# Designing a minibinder for a Bacteroidia thioredoxin domain

The target is a thioredoxin domain-containing protein from Bacteroidia, possibly a single domain of it. Its site combines an exposed strand edge with neighbouring helices and loops.

Target sequence: MNLSLSELKGLQEKRESFYIYFSAPSCGVCEALSPKLRGMMQEQFPKLKAFYIDSSLQPEFAAQLGLYTNPGILVYLDGKEVLRRSRSIGVSQVEEEIRRTYELLFN

Starting binder, 79 residues: GRILWLEIFDKNGKQIVKEEPVTVEEFKRYYEKARELAKEEGPISLLVSIDGDPYPTVMFLEDFEEAYQEFLEWVEANQ

Predicted structure:
């Protein structure tokens, strides 16, 4: 799966809600984290679209967004970036940090 | 508390430990081993879930050092 900067800009202009997870095959911990993060997101935040980006295949896309290490996550709600984490990522922390804004938006 | 699972990865992303569940004593031993490996091989990363947390956390060993010391203090205070 990939995503271009123009597609990202389009999603933001449409005020969509989504997240982007950055990983690479050489990042074993990224591959181990991915299913846990995806499971939490599907269960708790079902209205978010999901994009999974291999940053080794799209290094310029990741760099333009300011993500230079893996794993990385960006969360957008209503077209606006509300969360940015890289290197150290707690799945519970991601949930806690976006929950209130998500609930205000979709409830 | 107990650690529900622990995975440790070397600098090349190779998984070198996977245990679930792991006792506090087992975690201490794996952690000390990881510290020794980091001195020789460079960055070591962890995926860990602690009792009561349904979701795991990724961190690099150097970032986990302060959390580990705080965890040990908590265990001692609650024994």
């Amino acid at each position: 799966m990939n995503l271009s900067l123009s597609e990202l800009k389009g999603l933001q202009e449409k005020r969509e809600s989504f997240y982007i997870y950055f990983s690479a095959p050489s990042c074993g911990v990224c591959e181990a984290l991915s299913p846990k993060l995806r499971g939490m997101m599907q269960e708790q935040f079902p209205k978010l679209k999901a994009f999974y980006i291999d940053s080794s295949l799209q290094p310029e896309f990741a760099a333009q967004l300011g993500l230079y290490t893996n794993p990385g996550i960006l969360v957008y709600l209503d077209g606006k970036e509300v969360l940015r984490r890289s290197r150290s990522i707690g799945v519970s922390q991601v949930e806690e940090e976006i929950r209130r804004t998500y609930e205000l938006l979709f409830n | 508390g107990r650690i529900l699972w622990l995975e440790i990865f070397d600098k090349n992303g190779k998984q070198i430990v996977k245990e679930e569940p792991v006792t506090v004593e087992e975690f201490k031993r794996y952690y000390e081993k990881a510290r020794e490996l980091a001195k020789e091989e460079g960055p070591i990363s962890l995926l860990v879930s602690i009792d009561g947390d349904p979701y795991p956390t990724v961190m690099f060993l150097e970032d986990f050092e302060e959390a580990y010391q705080e965890f040990l203090e908590w265990v001692e205070a609650n024994q």

The binder's fourth strand initially pairs with the target's Ile89, while binder residues Phe9 and Leu47 rest against the helix bearing target Ala32. All structures and rankings here come from computation; no affinity is measured. Each design edits the incumbent, the best binder so far, and is compared with it.

## 1. Binder Asn12

Q: What does threonine in place of Asn12 do?

A: The design ranks lower. This loop asparagine only grazes the target's Ser26, and with threonine no reliable pose emerges. So faint a contact does not explain the drop.

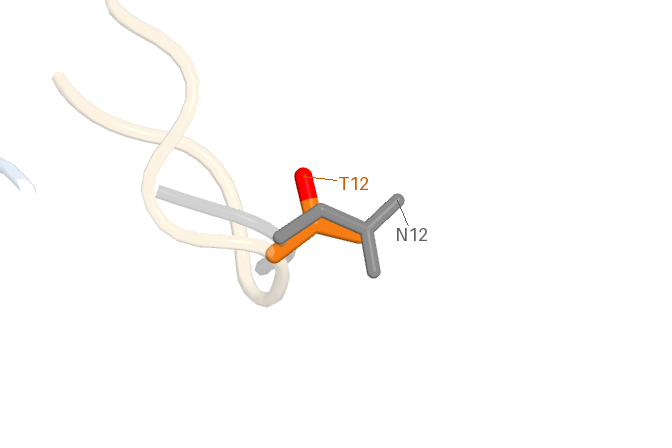
Threonine in place of Asn12, with the old side chain gray and the new orange; target residues, blue in these close-ups, are too distant to appear here. Here and below, any dashes link polar atoms that lie close in one sampled model; the text counts only contacts that most of the models share.

## 2. Binder Asp53

Q: How does asparagine in place of Asp53 fare?

A: It ranks about level, so the incumbent stays. Both loop residues hydrogen-bond to the target's Ser92, which suggests that this contact needs no negative charge.

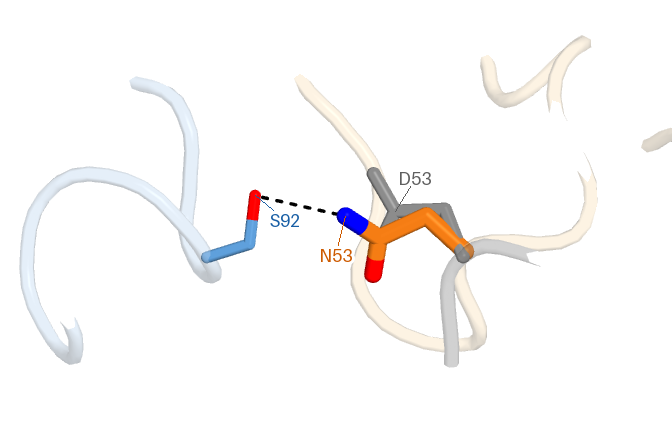
Asparagine in place of Asp53, beside target Ser92.

## 3. Binder Pro56

Q: What follows from aspartate in place of Pro56?

A: The edit is predicted to improve binding greatly, and this design becomes the incumbent. The loop proline lies against target Lys36 and Val91, sharing a backbone hydrogen bond with Val91. Aspartate merely brushes target Ser92, but the whole pose shifts.

Binder Pro54 and Thr57 now meet target Lys36, and binder Tyr55 forms a backbone hydrogen bond with target Ser92. Binder Asp53, Tyr55 and Thr57 give up their respective contacts with target Ser92, Val91 and Gly90. The strand pairing also slides, with binder Met59 replacing Val58 opposite target Ile89. The gain probably comes from this rearrangement.

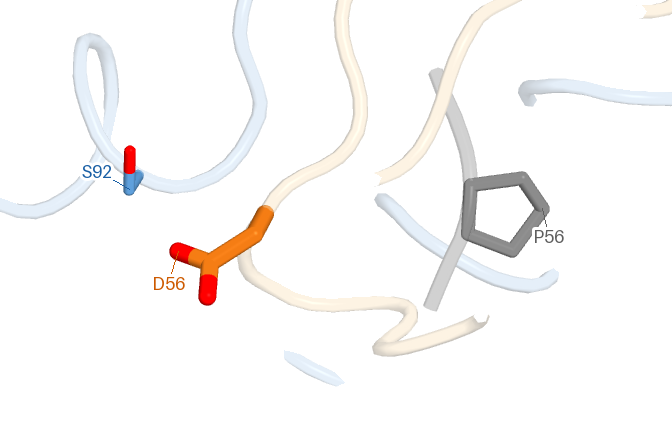
Aspartate in place of Pro56, near target Ser92, with the two binders superimposed.

## 4. Binder Met59

Q: What about phenylalanine in place of Met59?

A: This design ranks far lower. From the fourth strand, methionine touches target Val29, Pro71, Arg87, Ser88 and Ile89. Phenylalanine keeps most of these and the backbone bond to Ile89, but loses Ser88. Binder Phe9 also parts from target Ala32, and binder Pro54 from target Lys36. A rigid ring may fit less well than a flexible chain.

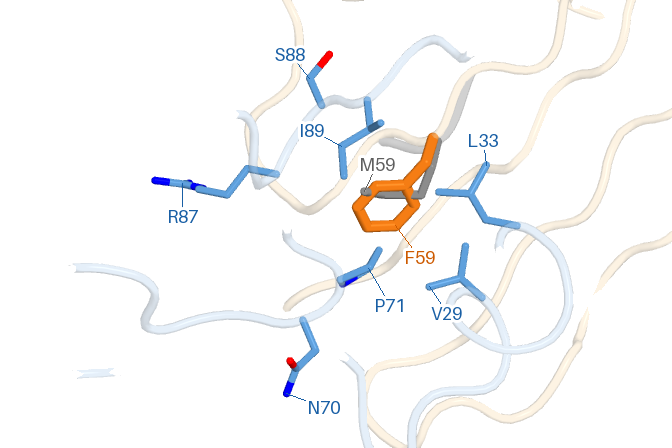
Phenylalanine in place of Met59, among target residues including Val29, Pro71 and Ile89.

## 5. Binder Leu61

Q: How does tryptophan in place of Leu61 compare?

A: It is predicted to impair binding severely. This fourth-strand leucine lies against the target's Arg87, and their backbones hydrogen-bond. Tryptophan yields no dependable pose, perhaps because its bulk disturbs the pairing.

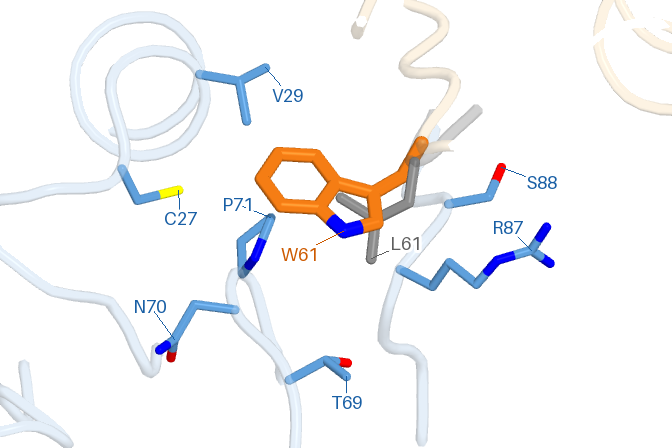
Tryptophan in place of Leu61, near target residues including Pro71, Arg87 and Ser88.

## 6. Binder Phe64

Q: Where does tryptophan in place of Phe64 rank?

A: Lower than the incumbent. The loop phenylalanine rests on target Arg87 and Ser88, whereas tryptophan makes no consistent target contact. The larger ring may be hard to accommodate beside these polar residues.

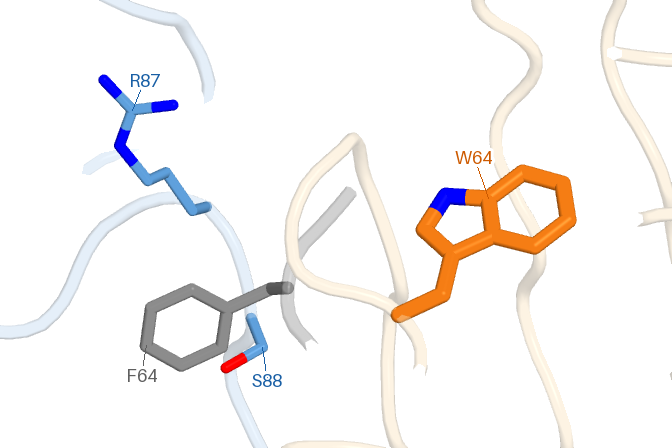
Tryptophan in place of Phe64, beside target Arg87 and Ser88.

## 7. Binder Asp56

Q: What happens with glutamate in place of Asp56?

A: The design ranks far lower. Aspartate scarcely reaches target Ser92, yet lengthening it by one carbon leaves the pose uncertain. Neither negative charge nor the absence of proline seems sufficient; the shorter side chain may help shape the loop.

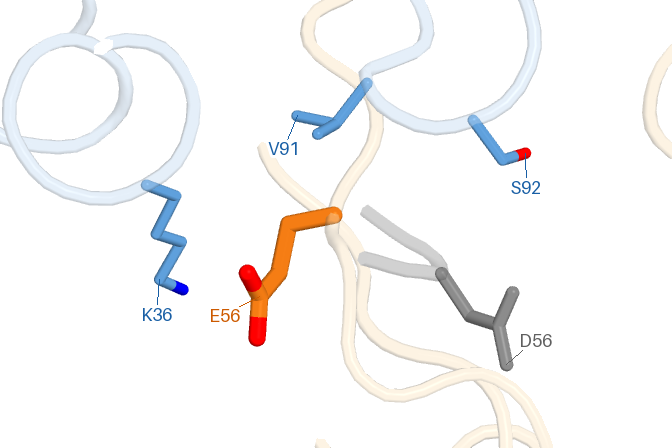
Glutamate in place of Asp56, overlaid on the incumbent's pose near target Lys36, Val91 and Ser92.

## 8. Binder Phe60

Q: What does leucine in place of Phe60 bring?

A: A large predicted impairment of binding. Phenylalanine, on the fourth strand, presses against target Ser88, while leucine only skims Arg87 and Ser88. Hydrophobic character alone appears insufficient here.

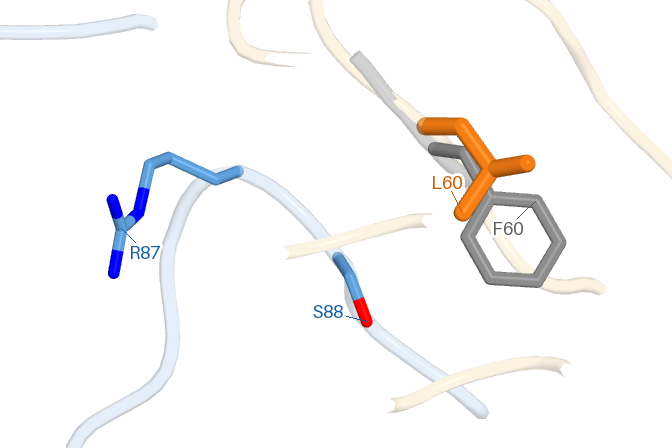
Leucine in place of Phe60, beside target Arg87 and Ser88.

## 9. Binder Phe60

Q: And threonine in place of Phe60?

A: It also ranks far lower, with no trustworthy pose to replace the packing on target Ser88. Threonine generally suits strands, so both edits point to a need for the ring's size or flat face.

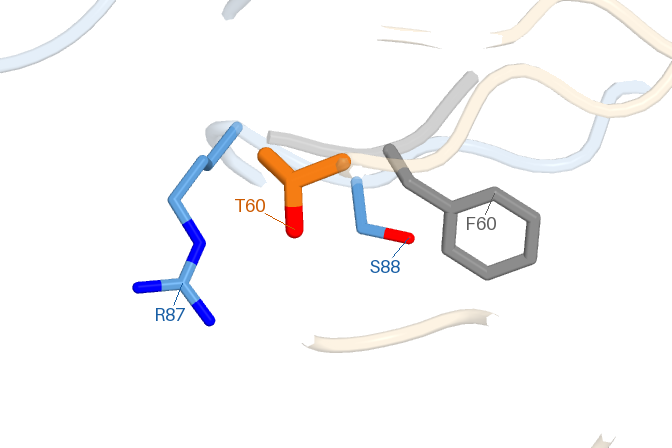
Threonine in place of Phe60, beside target Arg87 and Ser88.

## 10. Binder Pro54

Q: How does tyrosine in place of Pro54 perform?

A: The edit is predicted to impair binding sharply. Proline sits against the target's Lys36, and tyrosine leaves the complex poorly defined. Proline's rigidity may hold this loop in shape.

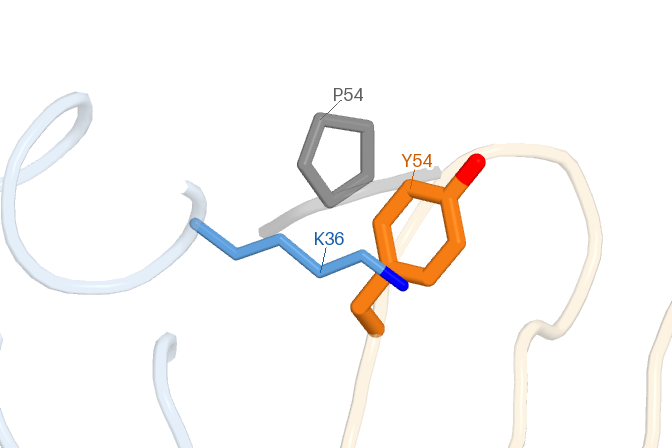
Tyrosine in place of Pro54, overlaid on the incumbent's pose near target Lys36.

## 11. Binder Phe9

Q: What comes of leucine in place of Phe9?

A: The design ranks much lower. From the first strand, phenylalanine covers target Gly28, Val29 and Ala32; leucine gives no convincing pose. These small residues offer a shallow surface that probably suits a broad ring.

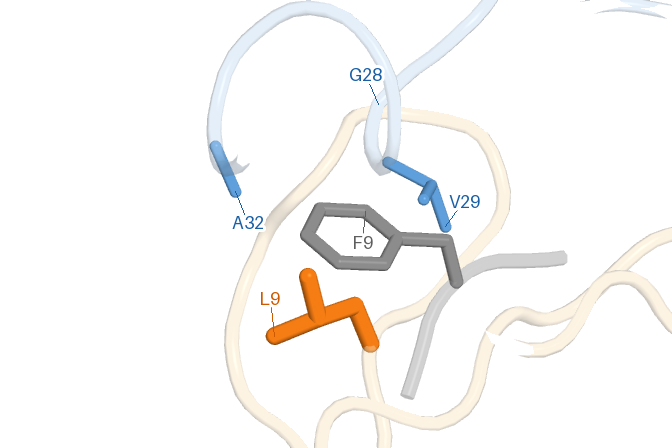
Leucine in place of Phe9, facing target Gly28, Val29 and Ala32.

## 12. Binder Tyr55

Q: What is the effect of leucine in place of Tyr55?

A: Predicted binding is heavily impaired. This loop tyrosine touches target Met40 and hydrogen-bonds to Glu43 and, through its backbone, Ser92. Leucine has neither ring nor hydroxyl, which may explain why no clear pose is found.

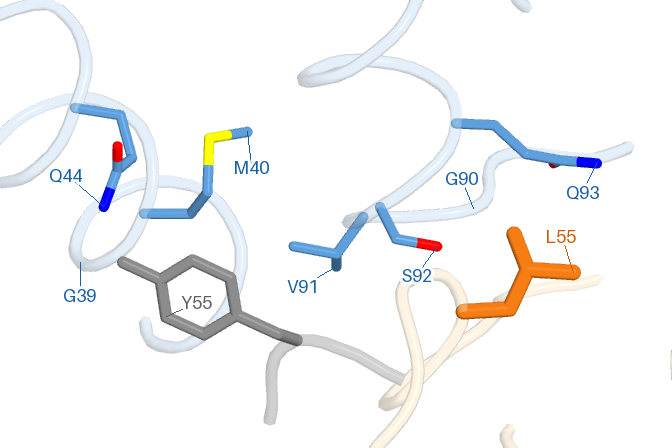
Leucine in place of Tyr55, overlaid on the incumbent's pose near target residues including Met40, Gln44 and Ser92.

## 13. Binder Met59

Q: How about aspartate in place of Met59?

A: It ranks far lower, and the pose becomes unreliable. Methionine nestles among target Val29, Pro71 and Ile89, where a short, charged side chain would probably be costly to bury.

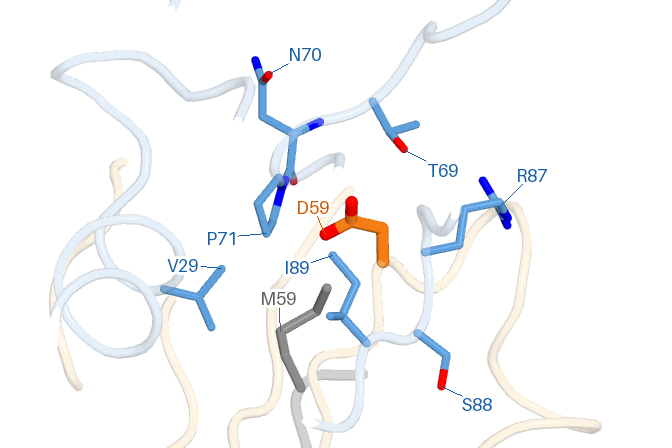
Aspartate in place of Met59, overlaid on the incumbent's pose near target residues including Val29, Pro71 and Ile89.

## 14. Binder Phe9

Q: Where does glutamine in place of Phe9 land?

A: Far lower than the incumbent. The ring's contact with target Gly28, Val29 and Ala32 gives way to an uncertain pose. Together with leucine, this suggests the patch needs a side chain both broad and nonpolar.

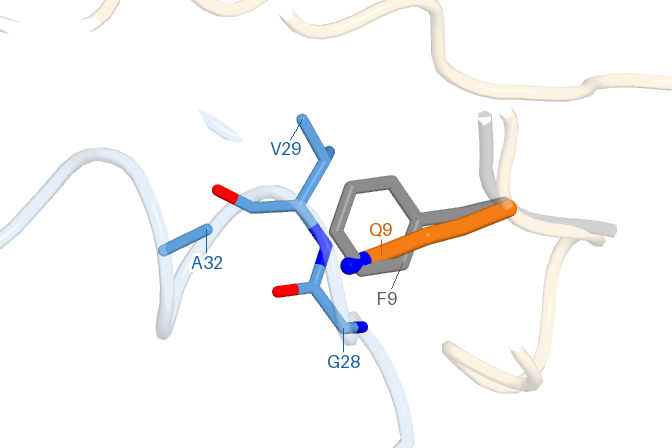
Glutamine in place of Phe9, facing target Gly28, Val29 and Ala32.

## 15. Binder Glu7

Q: What does tyrosine in place of Glu7 change?

A: The edit is predicted to impair binding markedly. This first-strand glutamate lightly touches target Ala32 and Lys36, and tyrosine finds no lasting contact. Lost attraction to the lysine might contribute, but the contacts leave the size of the drop unexplained.

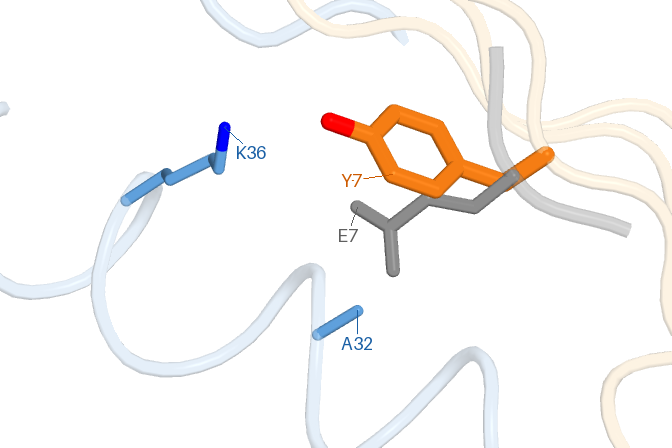
Tyrosine in place of Glu7, near target Ala32 and Lys36.

## 16. Binder Phe64

Q: How does asparagine in place of Phe64 fare?

A: It ranks higher and becomes the incumbent. Phenylalanine's packing on target Arg87 and Ser88 dwindles to a light touch, while binder Tyr55 gains contact with target Glu95. Given the tryptophan result, a smaller polar residue may let the binder settle better.

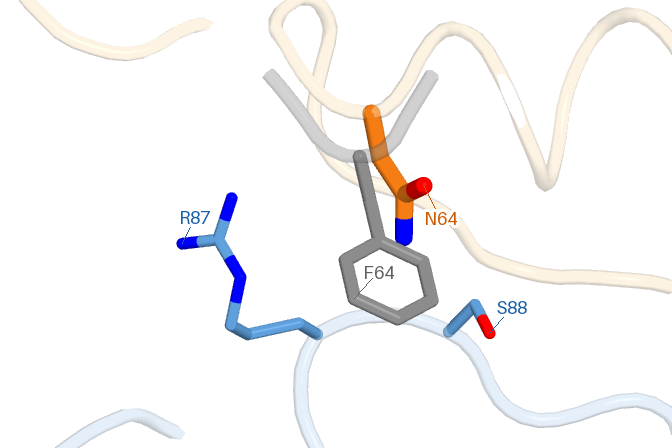
Asparagine in place of Phe64, beside target Arg87 and Ser88.

## 17. Binder Leu61

Q: What results from aspartate in place of Leu61?

A: The design ranks far lower. Aspartate keeps the backbone bond to target Arg87 and trades leucine's packing for a salt bridge with it. However, binder Tyr55 loses its hydrogen bond to target Gln44 and its packing on Gln44 and Glu95. The new charge pair apparently cannot offset these losses.

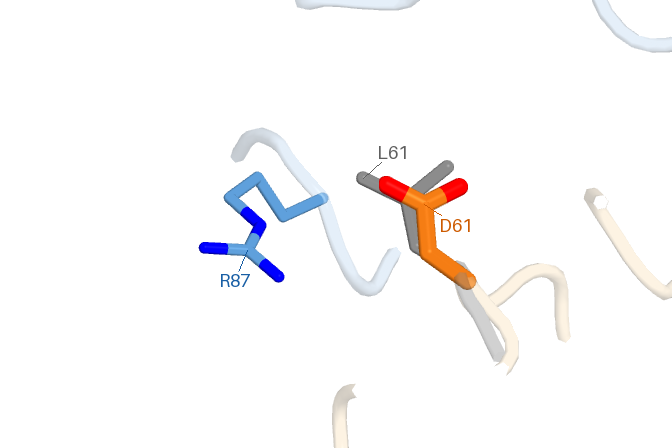
Aspartate in place of Leu61, beside target Arg87.

## What the predictions favor

The best design carries aspartate in place of Pro56 and asparagine in place of Phe64. It ranks far higher than the start, and its interface is modelled with confidence.

Final sequence: GRILWLEIFDKNGKQIVKEEPVTVEEFKRYYEKARELAKEEGPISLLVSIDGDPYDTVMFLEDNEEAYQEFLEWVEANQ

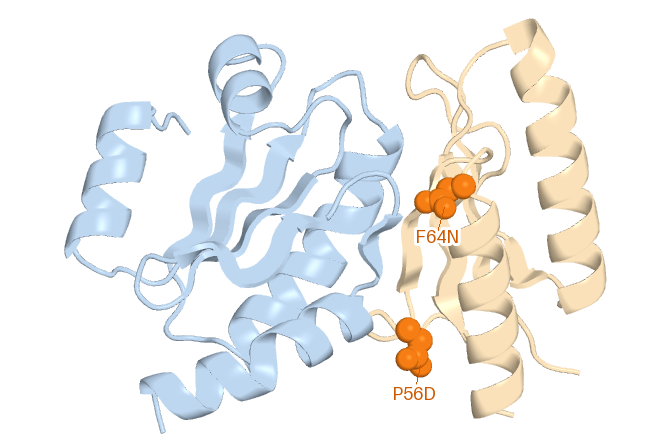
The final complex, with the target pale blue, the binder pale orange and the side chains that differ from the start as orange spheres.

The predictions favor backbone pairing along the target's strand edge, with binder Tyr55, Thr57, Met59 and Leu61 bonded to target Ser92, Val91, Ile89 and Arg87, respectively. On the binder, they favor flexible, nonpolar methionine at 59, medium-sized leucine at 61, and phenylalanine at both 9 and 60. Binder Tyr55 supplies a ring and hydroxyl for the target's Met40, Glu43 and Gln44. Binder Leu47 against target Leu33, and binder Asp63 in a salt bridge with target Arg87, also contribute contacts but remain untested.

In the binder's loops, the preferences are proline at 54, short aspartate at 56 and small, polar asparagine at 64. The predictions discourage removing the rings at 9, 55 and 60, and placing bulky rings or aspartate at 59 or 61. They also warn against treating light contacts as free to change, as binder Glu7, Asn12 and Asp56 show.